The chemical problem at this site was to fit one binder surface to a patchwork: charged and nonpolar side chains sit side by side on helices, bordered by loops that contain cysteine and proline. The target was a cytochrome c oxidase copper chaperone from Agaricomycotina, possibly just one domain of it, and the binder was a nanobody. All structures and all shifts in binding were computed, and none was checked by experiment.

Target sequence: MSVVAKASAPAAESCPMPAKNSLNPQGLKPCCACPQTKSERDDCFLRYDPSEAPSKCANVLQKHIACMRSYGFEV

Starting nanobody: QVQLVESGGGLVQAGGSLRLSCAASGITSSDDANGWYRQAPGKERELVAGIKSSGDKTYYADSVKGRFTISRDNAKNTVYLQMNSLKPEDTAVYYCAAISDVRPTYHYWGQGTQVTVSS

Modelled complex:
């Protein structure tokens, strides 16, 4: 059984990563590279309807995006 | 592609119980946060319950606290909503959602499952 659950190669969605690079030498996965900002994003997102959450939670979302980009993720 | 499929809805008498399931197919992460939402006819969709990826923090709307319990089984990639002491005002279409790890602005939605509580 392949690891197709994560490896369906649609690059932008559940990308199987992790790609090692100079920004992410340990090869951390998106779930795990930025645990604090992910937790803050999830806390805020769960308070709002999905259609509103990106705008209502813009501050914590931008912090999380910035952290993920610092590891080289294309978010 | 990611698909969320809700099941377990149906008709139940007031005071009864139902357990909703939200099974994910395709590529999802067990680390996604999940929510259950509901929408009654003529009303706006509202959060019912949410669960963070670690499973150690949950959220409930005031109207369901003490009656509904959200949980997840990471081995089955499934989120549950146990609904006890159901009331007619709980009648709605219930939707599950997942908050993506990989695309941090995206949600995945299910098609919804009807819950009808009769008096």
């Amino acid at each position: 059984m392949s690891v197709v659950a994560k490896a369906s190669a649609p690059a932008a969605e559940s990308c199987p990563m992790p790609a090692k690079n100079s920004l992410n030498p340990q090869g951390l996965k998106p779930c795990c590279a930025c645990p604090q900002t992910k937790s803050e994003r999830d806390d805020c997102f769960l308070r709002y309807d999905p259609s509103e959450a990106p705008s209502k939670c813009a501050n914590v979302l931008q912090k999380h995006i910035a952290c993920m980009r610092s590891y080289g993720f294309e978010v | 592609q990611v698909q969320l499929v809700e099941s377990g809805g149906g008709l139940v008498q007031a005071g009864g119980s139902l357990r909703l399931s939200c099974a994910a197919s395709g590529i999802t992460s067990s680390d996604d946060a999940n929510g259950w939402y509901r929408q009654a006819p003529g009303k706006e969709r509202e959060l019912v319950a949410g669960i963070k990826s670690s499973g150690d923090k949950t959220y409930y709307a005031d109207s369901v606290k003490g009656r509904f319990t959200i949980s997840r089984d990471n081995a089955k990639n499934t989120v549950y909503l146990q609904m006890n002491s159901l009331k007619p005002e709980d009648t709605a279409v219930y939707y599950c959602a997942a908050i993506s790890d990989v695309r941090p602005t995206y949600h995945y939605w299910g098609q919804g499952t009807q819950v009808t509580v009769s008096s």

Residues are numbered sequentially along each chain, not by an antibody scheme, and every change was made in the nanobody. In the starting model, its CDR1 loop reached target C31 and K38, while CDR2 faced target S39, D43 and L46. CDR3 ran across target R41, F45, L61 and I65, and framework residues met target D49 and P50. This design was the current lead at the outset.

The first mutant combined S100D, T105D and H107I in CDR3, and its predicted affinity was higher. The binder shifted, but each position kept its partners: the backbone of 100 hydrogen-bonded to target R41, 105 lay against target L61, and 107 against target F45 and P50. Isoleucine plausibly suits that nonpolar pair better than histidine, though the contacts did not explain the gain. All three changes were carried forward.

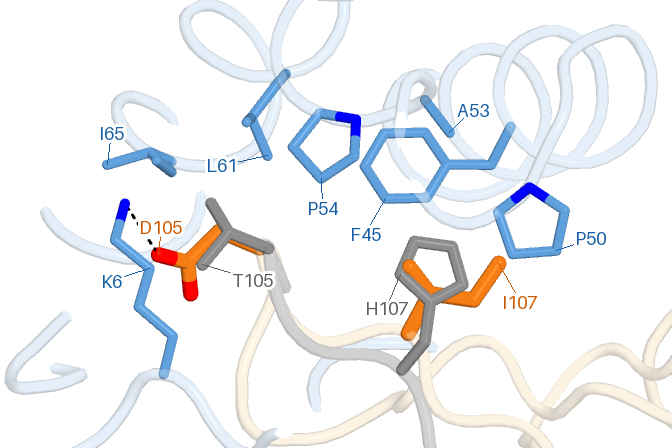
H107I and T105D near target F45, P50 and L61, with old side chains gray, new ones orange and target residues blue. Throughout, dashed lines are the polar contacts of just the one model drawn; the description keeps to bonds found in a majority of the models.

K52E in CDR2, with P104I and Y106P in CDR3, gave far lower predicted affinity. No reliable binding arrangement emerged. In the current lead, K52 made a salt bridge to target D43 and a hydrogen bond to target S39, so glutamate would put like charges together. P104 had nestled against target I65, M68 and V75, while Y106 had no consistent partner. Moving a proline could also have reshaped the loop.

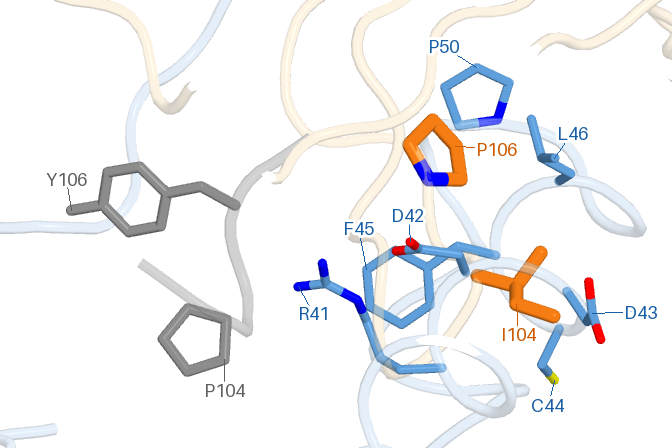
P104I and Y106P overlaid on the earlier pose, near target R41, F45 and L46.

With D31Y in CDR1 and S53A in CDR2, predicted affinity was higher. D31 had touched target C31 and bonded through its backbone to target K38, which S53 only grazed. Neither replacement held a steady contact. The binder settled differently, however: its D101 gained a salt bridge to target K38, at the price of nearing the like-charged target D42, and its V102 reached target P16. Any benefit therefore seemed indirect. This mutant became the current lead.

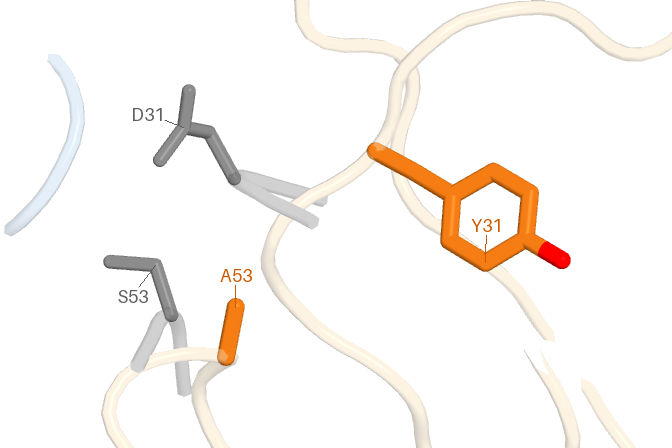
D31Y and S53A, with the old binder overlaid on the new pose and no target residue close enough to draw.

D32Y and N34Y in CDR1, plus Y59I in CDR2, produced a higher predicted affinity than the current lead. Position 32 gave up a salt bridge to target K38, and 34 still only brushed target L46. I59 kept the tyrosine's contact with L46 but could not make its hydrogen bond to target D43.

As the binder moved, its Y31 came to rest on target C31 and C32, with a backbone hydrogen bond to target K38. Binder Y37 lost its bond to the backbone of target Y48, and binder I99 and D101 left target D42 and K38, respectively. Seating an aromatic ring on the cysteines may have outweighed these losses. The changes were kept, making this the current lead.

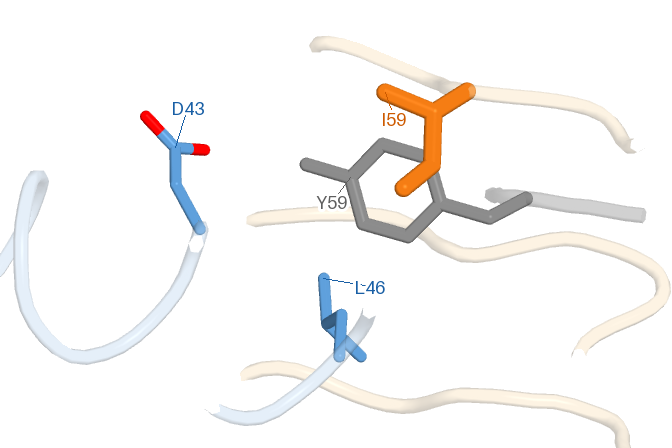
Y59I beside target D43 and L46.

Predicted affinity was far lower for Y31E, D100Q and Y108V. E31 gained a salt bridge to target K29 but no longer covered target C32. Q100 preserved the backbone bond to target R41, and position 108 had no steady partner before or after. In the shifted complex, binder D101 left target C31 for target R41, H64 and M68, while binder A97 left target P50. The new charge pairs apparently did not make up for the contacts lost.

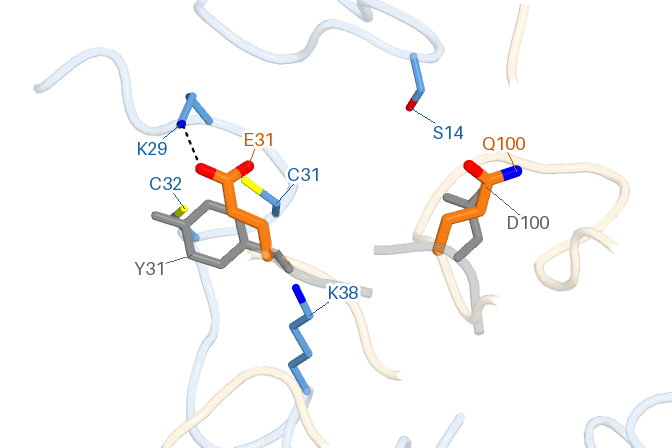
Y31E and D100Q with target K29, C31, C32 and K38.

The mutant carrying Y31I, K52N and D101S had much lower predicted affinity. It could not be placed on the target with confidence. Asparagine cannot replace the lysine's salt bridge to target D43, and the other changes shrank two side chains that had touched target C31. Any of these could have been responsible.

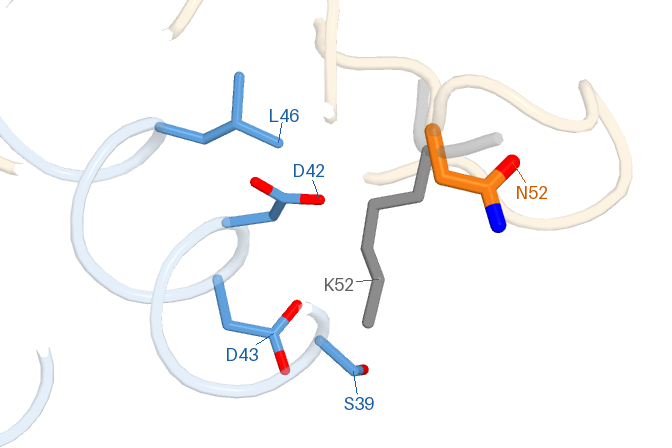
K52N overlaid on the earlier pose, near target S39, D42 and D43.

I99M, R103L and I107L, all in CDR3, left predicted affinity far lower. The docking was uncertain. I99 had fitted against target R41, F45 and L46, and I107 against target P50, whereas R103 only skimmed target A11, A12 and R41. Both isoleucine replacements stayed hydrophobic but lost the branch near the backbone, suggesting that shape may matter here.

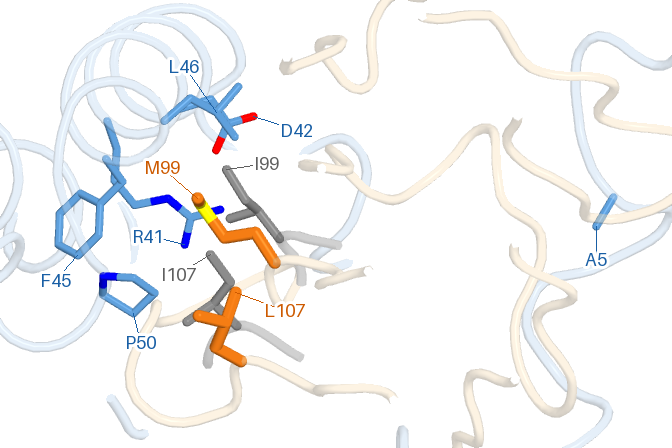
I99M and I107L near target R41, F45, L46 and P50.

For I59L, I107N and Y108R, predicted affinity was again much lower. L59 still touched target L46, and R108, like the tyrosine, found no lasting partner. N107 met target F45 and P50 and added a hydrogen bond to the P50 backbone. The binder shifted, and its V102 lost target C31. An amide may be costly to bury on a nonpolar patch, but the contacts offered no clear explanation.

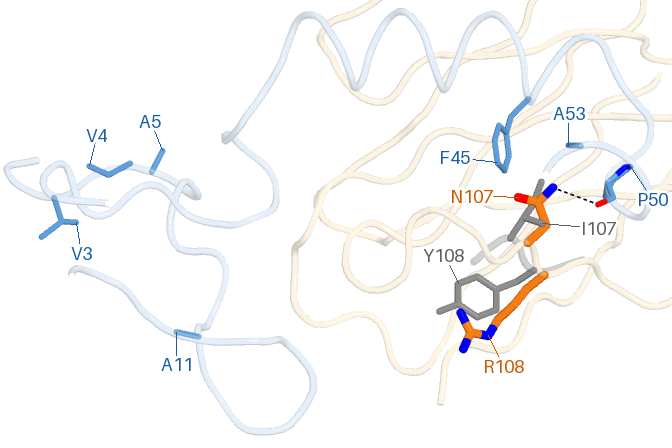
I107N and Y108R with target V3, V4, F45 and P50.

Pairing Y31F with P104L made predicted affinity far lower. The model gave no dependable complex. Phenylalanine kept the ring that had covered target C31 and C32, dropping only its hydroxyl. Leucine removed the backbone constraint of P104, which had touched target I65 and V75 and hydrogen-bonded through its backbone to target R41. Losing that rigid turn seemed the likelier cause, though the two changes were not separated.

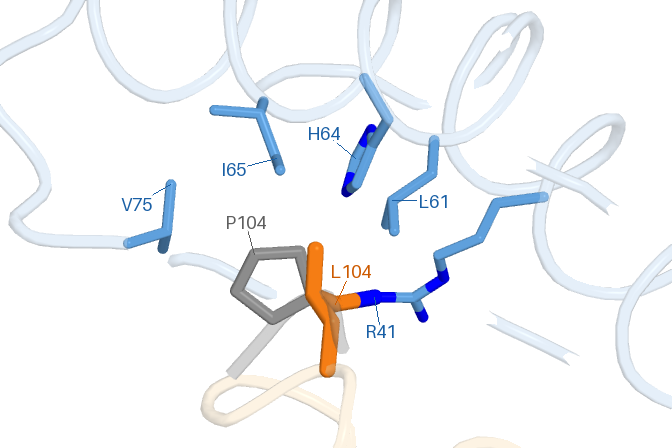
P104L among target R41, H64, I65 and V75.

G35Y, A53W and D101V together had far lower predicted affinity. How this mutant would sit was unresolved. G35 and A53 had been just within reach of target L46 and K38, respectively, so large rings may have found no room. Valine also removed the charge from position 101, beside target C31.

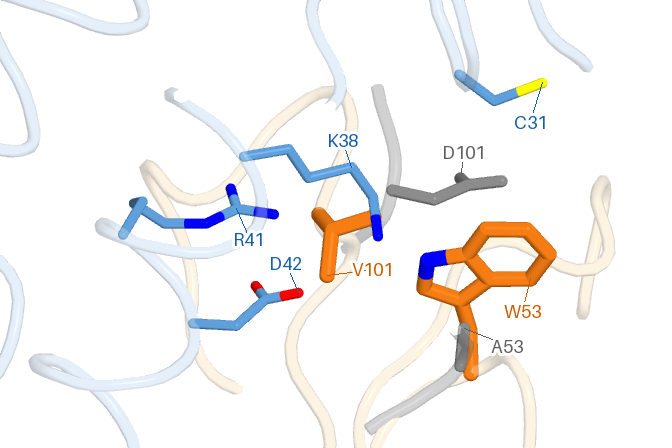
D101V and A53W overlaid on the earlier pose, near target C31, K38, R41 and D42.

A much lower predicted affinity followed Y31F, I59N and D105R. No trustworthy placement was found. Besides trimming the tyrosine on the target cysteines, these changes put a polar amide where I59 had met target L46 and reversed the charge next to target L61. Y31F had now accompanied a large drop without P104L, so the hydroxyl could not be assumed dispensable.

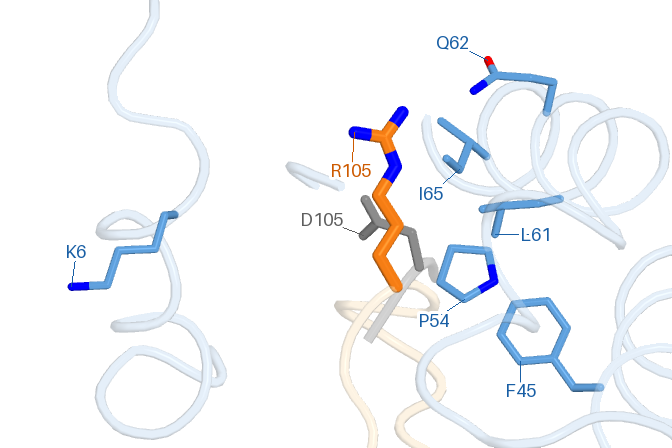
D105R near target F45, L61 and I65.

When Y31I and K52N were combined with V102L, predicted affinity was far lower. The binder's position was again in doubt. V102 had tucked against target P30 and C31, where leucine might be too long. Yet Y31I and K52N had already appeared in a similar drop, so losing the ring or the salt bridge to target D43 could have sufficed.

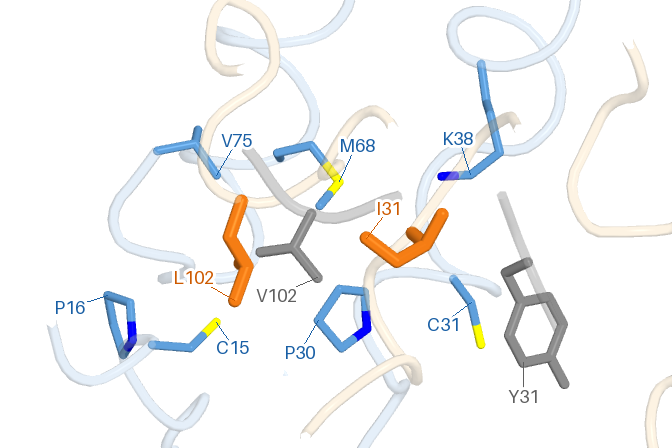
V102L and Y31I around target P30, C31 and K38.

Y34F, Y106W and I107W brought a much lower predicted affinity. F34 grazed target L46 as before, W106 lost the tyrosine's faint contact with target A7, and W107 spanned target F45 and P50. Meanwhile the binder moved, taking its Y31 off both target cysteines and its A97 off target P50. Extra bulk may have levered apart contacts elsewhere.

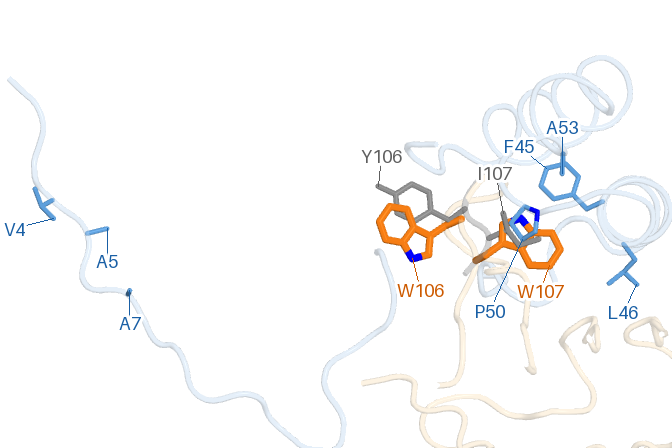
I107W and Y106W with target A7, F45 and P50.

Predicted affinity came out far lower with Y31I, D101S and R103F. No convincing bound structure was obtained. Both Y31 and D101 had touched target C31, and phenylalanine removed a positive charge from the fringe near target A11 and A12. Since K52 was intact, its salt bridge evidently could not guarantee the predicted fit alone.

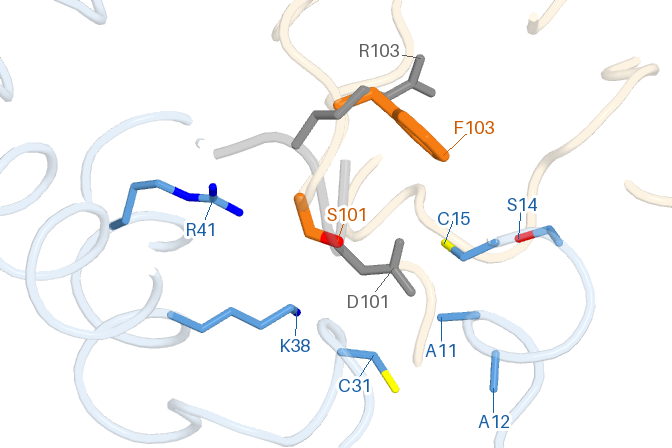
D101S and R103F near target A11, A12, C31 and R41.

The aromatic set K52W, R103Y and P104W had a predicted affinity far below that of the current lead. Its orientation on the target remained unsettled. Tryptophan at 52 could not pair charges with target D43, and at 104 it put a large ring where a compact proline had met target I65 and V75. The effect of tyrosine at the lightly engaged position 103 could not be separated from these.

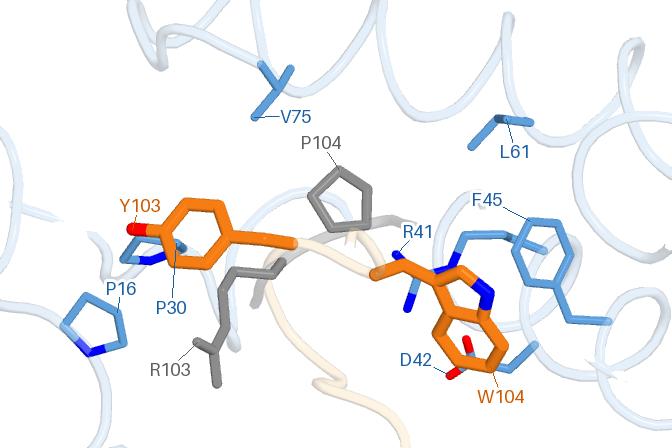
P104W and R103Y near target P30, R41, L61 and V75.

With A33F, D101N and R103M, predicted affinity was much lower. The complex could not be modelled reliably. A33 had sat against target D42, where a phenyl ring might crowd the carboxylate. Asparagine kept the size of D101 beside target C31 but not its charge, and methionine neutralized the peripheral R103.

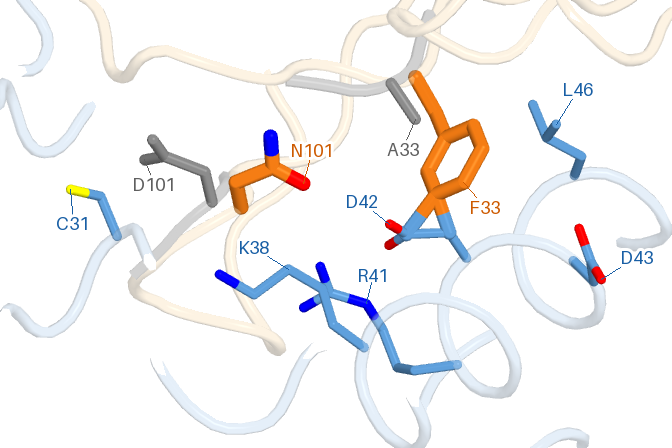
D101N and A33F near target C31, K38 and D42.

K52R, R103M and I107F resulted in far lower predicted affinity. R52 kept the salt bridge to target D43 and also touched target D42, but lost the hydrogen bond to target S39. M103 made only glancing contact with target R41 and V75, and F107 stayed on target P50. Elsewhere, binder A97 and W109 lost target P50 and S51, respectively. Preserving the charge at 52 was not enough in this combination, perhaps because the larger residue at 107 disturbed its neighbors.

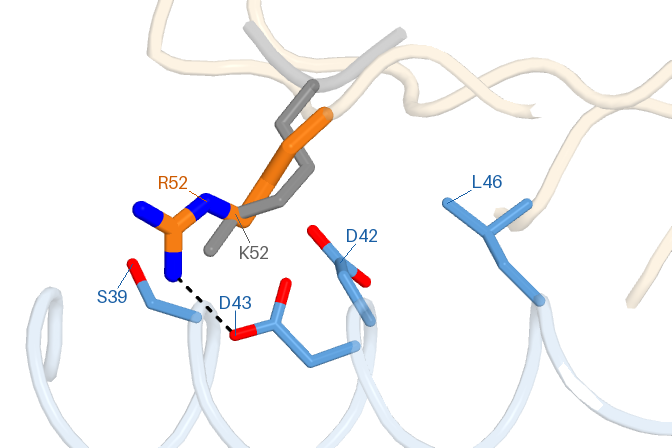
K52R beside target S39, D42 and D43.

The best design overall was the fourth mutant, carrying D31Y, D32Y, N34Y, S53A, Y59I, S100D, T105D and H107I. Its predicted affinity was far higher than that of the starting nanobody, and its interface was modelled with confidence.

Final sequence: QVQLVESGGGLVQAGGSLRLSCAASGITSSYYAYGWYRQAPGKERELVAGIKASGDKTIYADSVKGRFTISRDNAKNTVYLQMNSLKPEDTAVYYCAAIDDVRPDYIYWGQGTQVTVSS

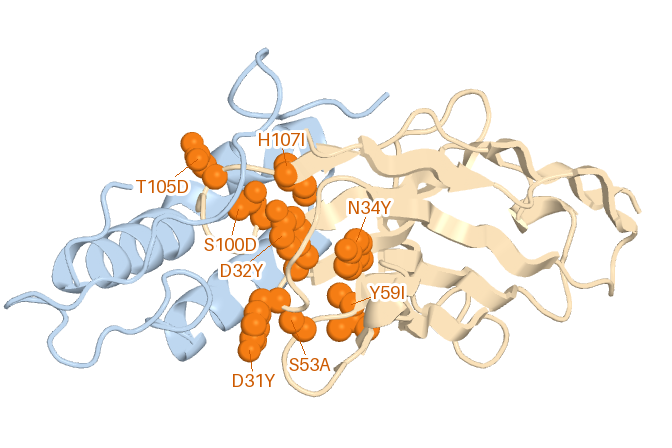
The final complex, with the target pale blue, the binder pale orange and side chains that differ from the start shown as orange spheres.

No change was tested alone, so the preferences of this target remain inferences. The predictions favor closely fitted nonpolar side chains on target F45, L46 and P50: isoleucine at binder positions 59, 99 and 107, supported by framework Y37, L47 and W109 and by the small A97. On the target loop from P30 to C32, they favor binder Y31, D101 and V102. Binder P104 suited target I65 and V75, with D105 beside target L61 and backbone hydrogen bonds from 100 and 104 to target R41. The acidic target residues were matched by positive charges, binder K52 for D43 and binder R45 for D49.

The predictions argue against combinations that replace binder Y31, K52, D101, P104 or I107, even conservatively, or that remove the lightly engaged R103. They also disfavor sets that put large rings at binder positions 33, 35 or 53. An added salt bridge or hydrogen bond was no assurance of higher predicted affinity, and the favored design was one that covered the target's cysteine loop and nonpolar patch together while keeping those two charge pairs.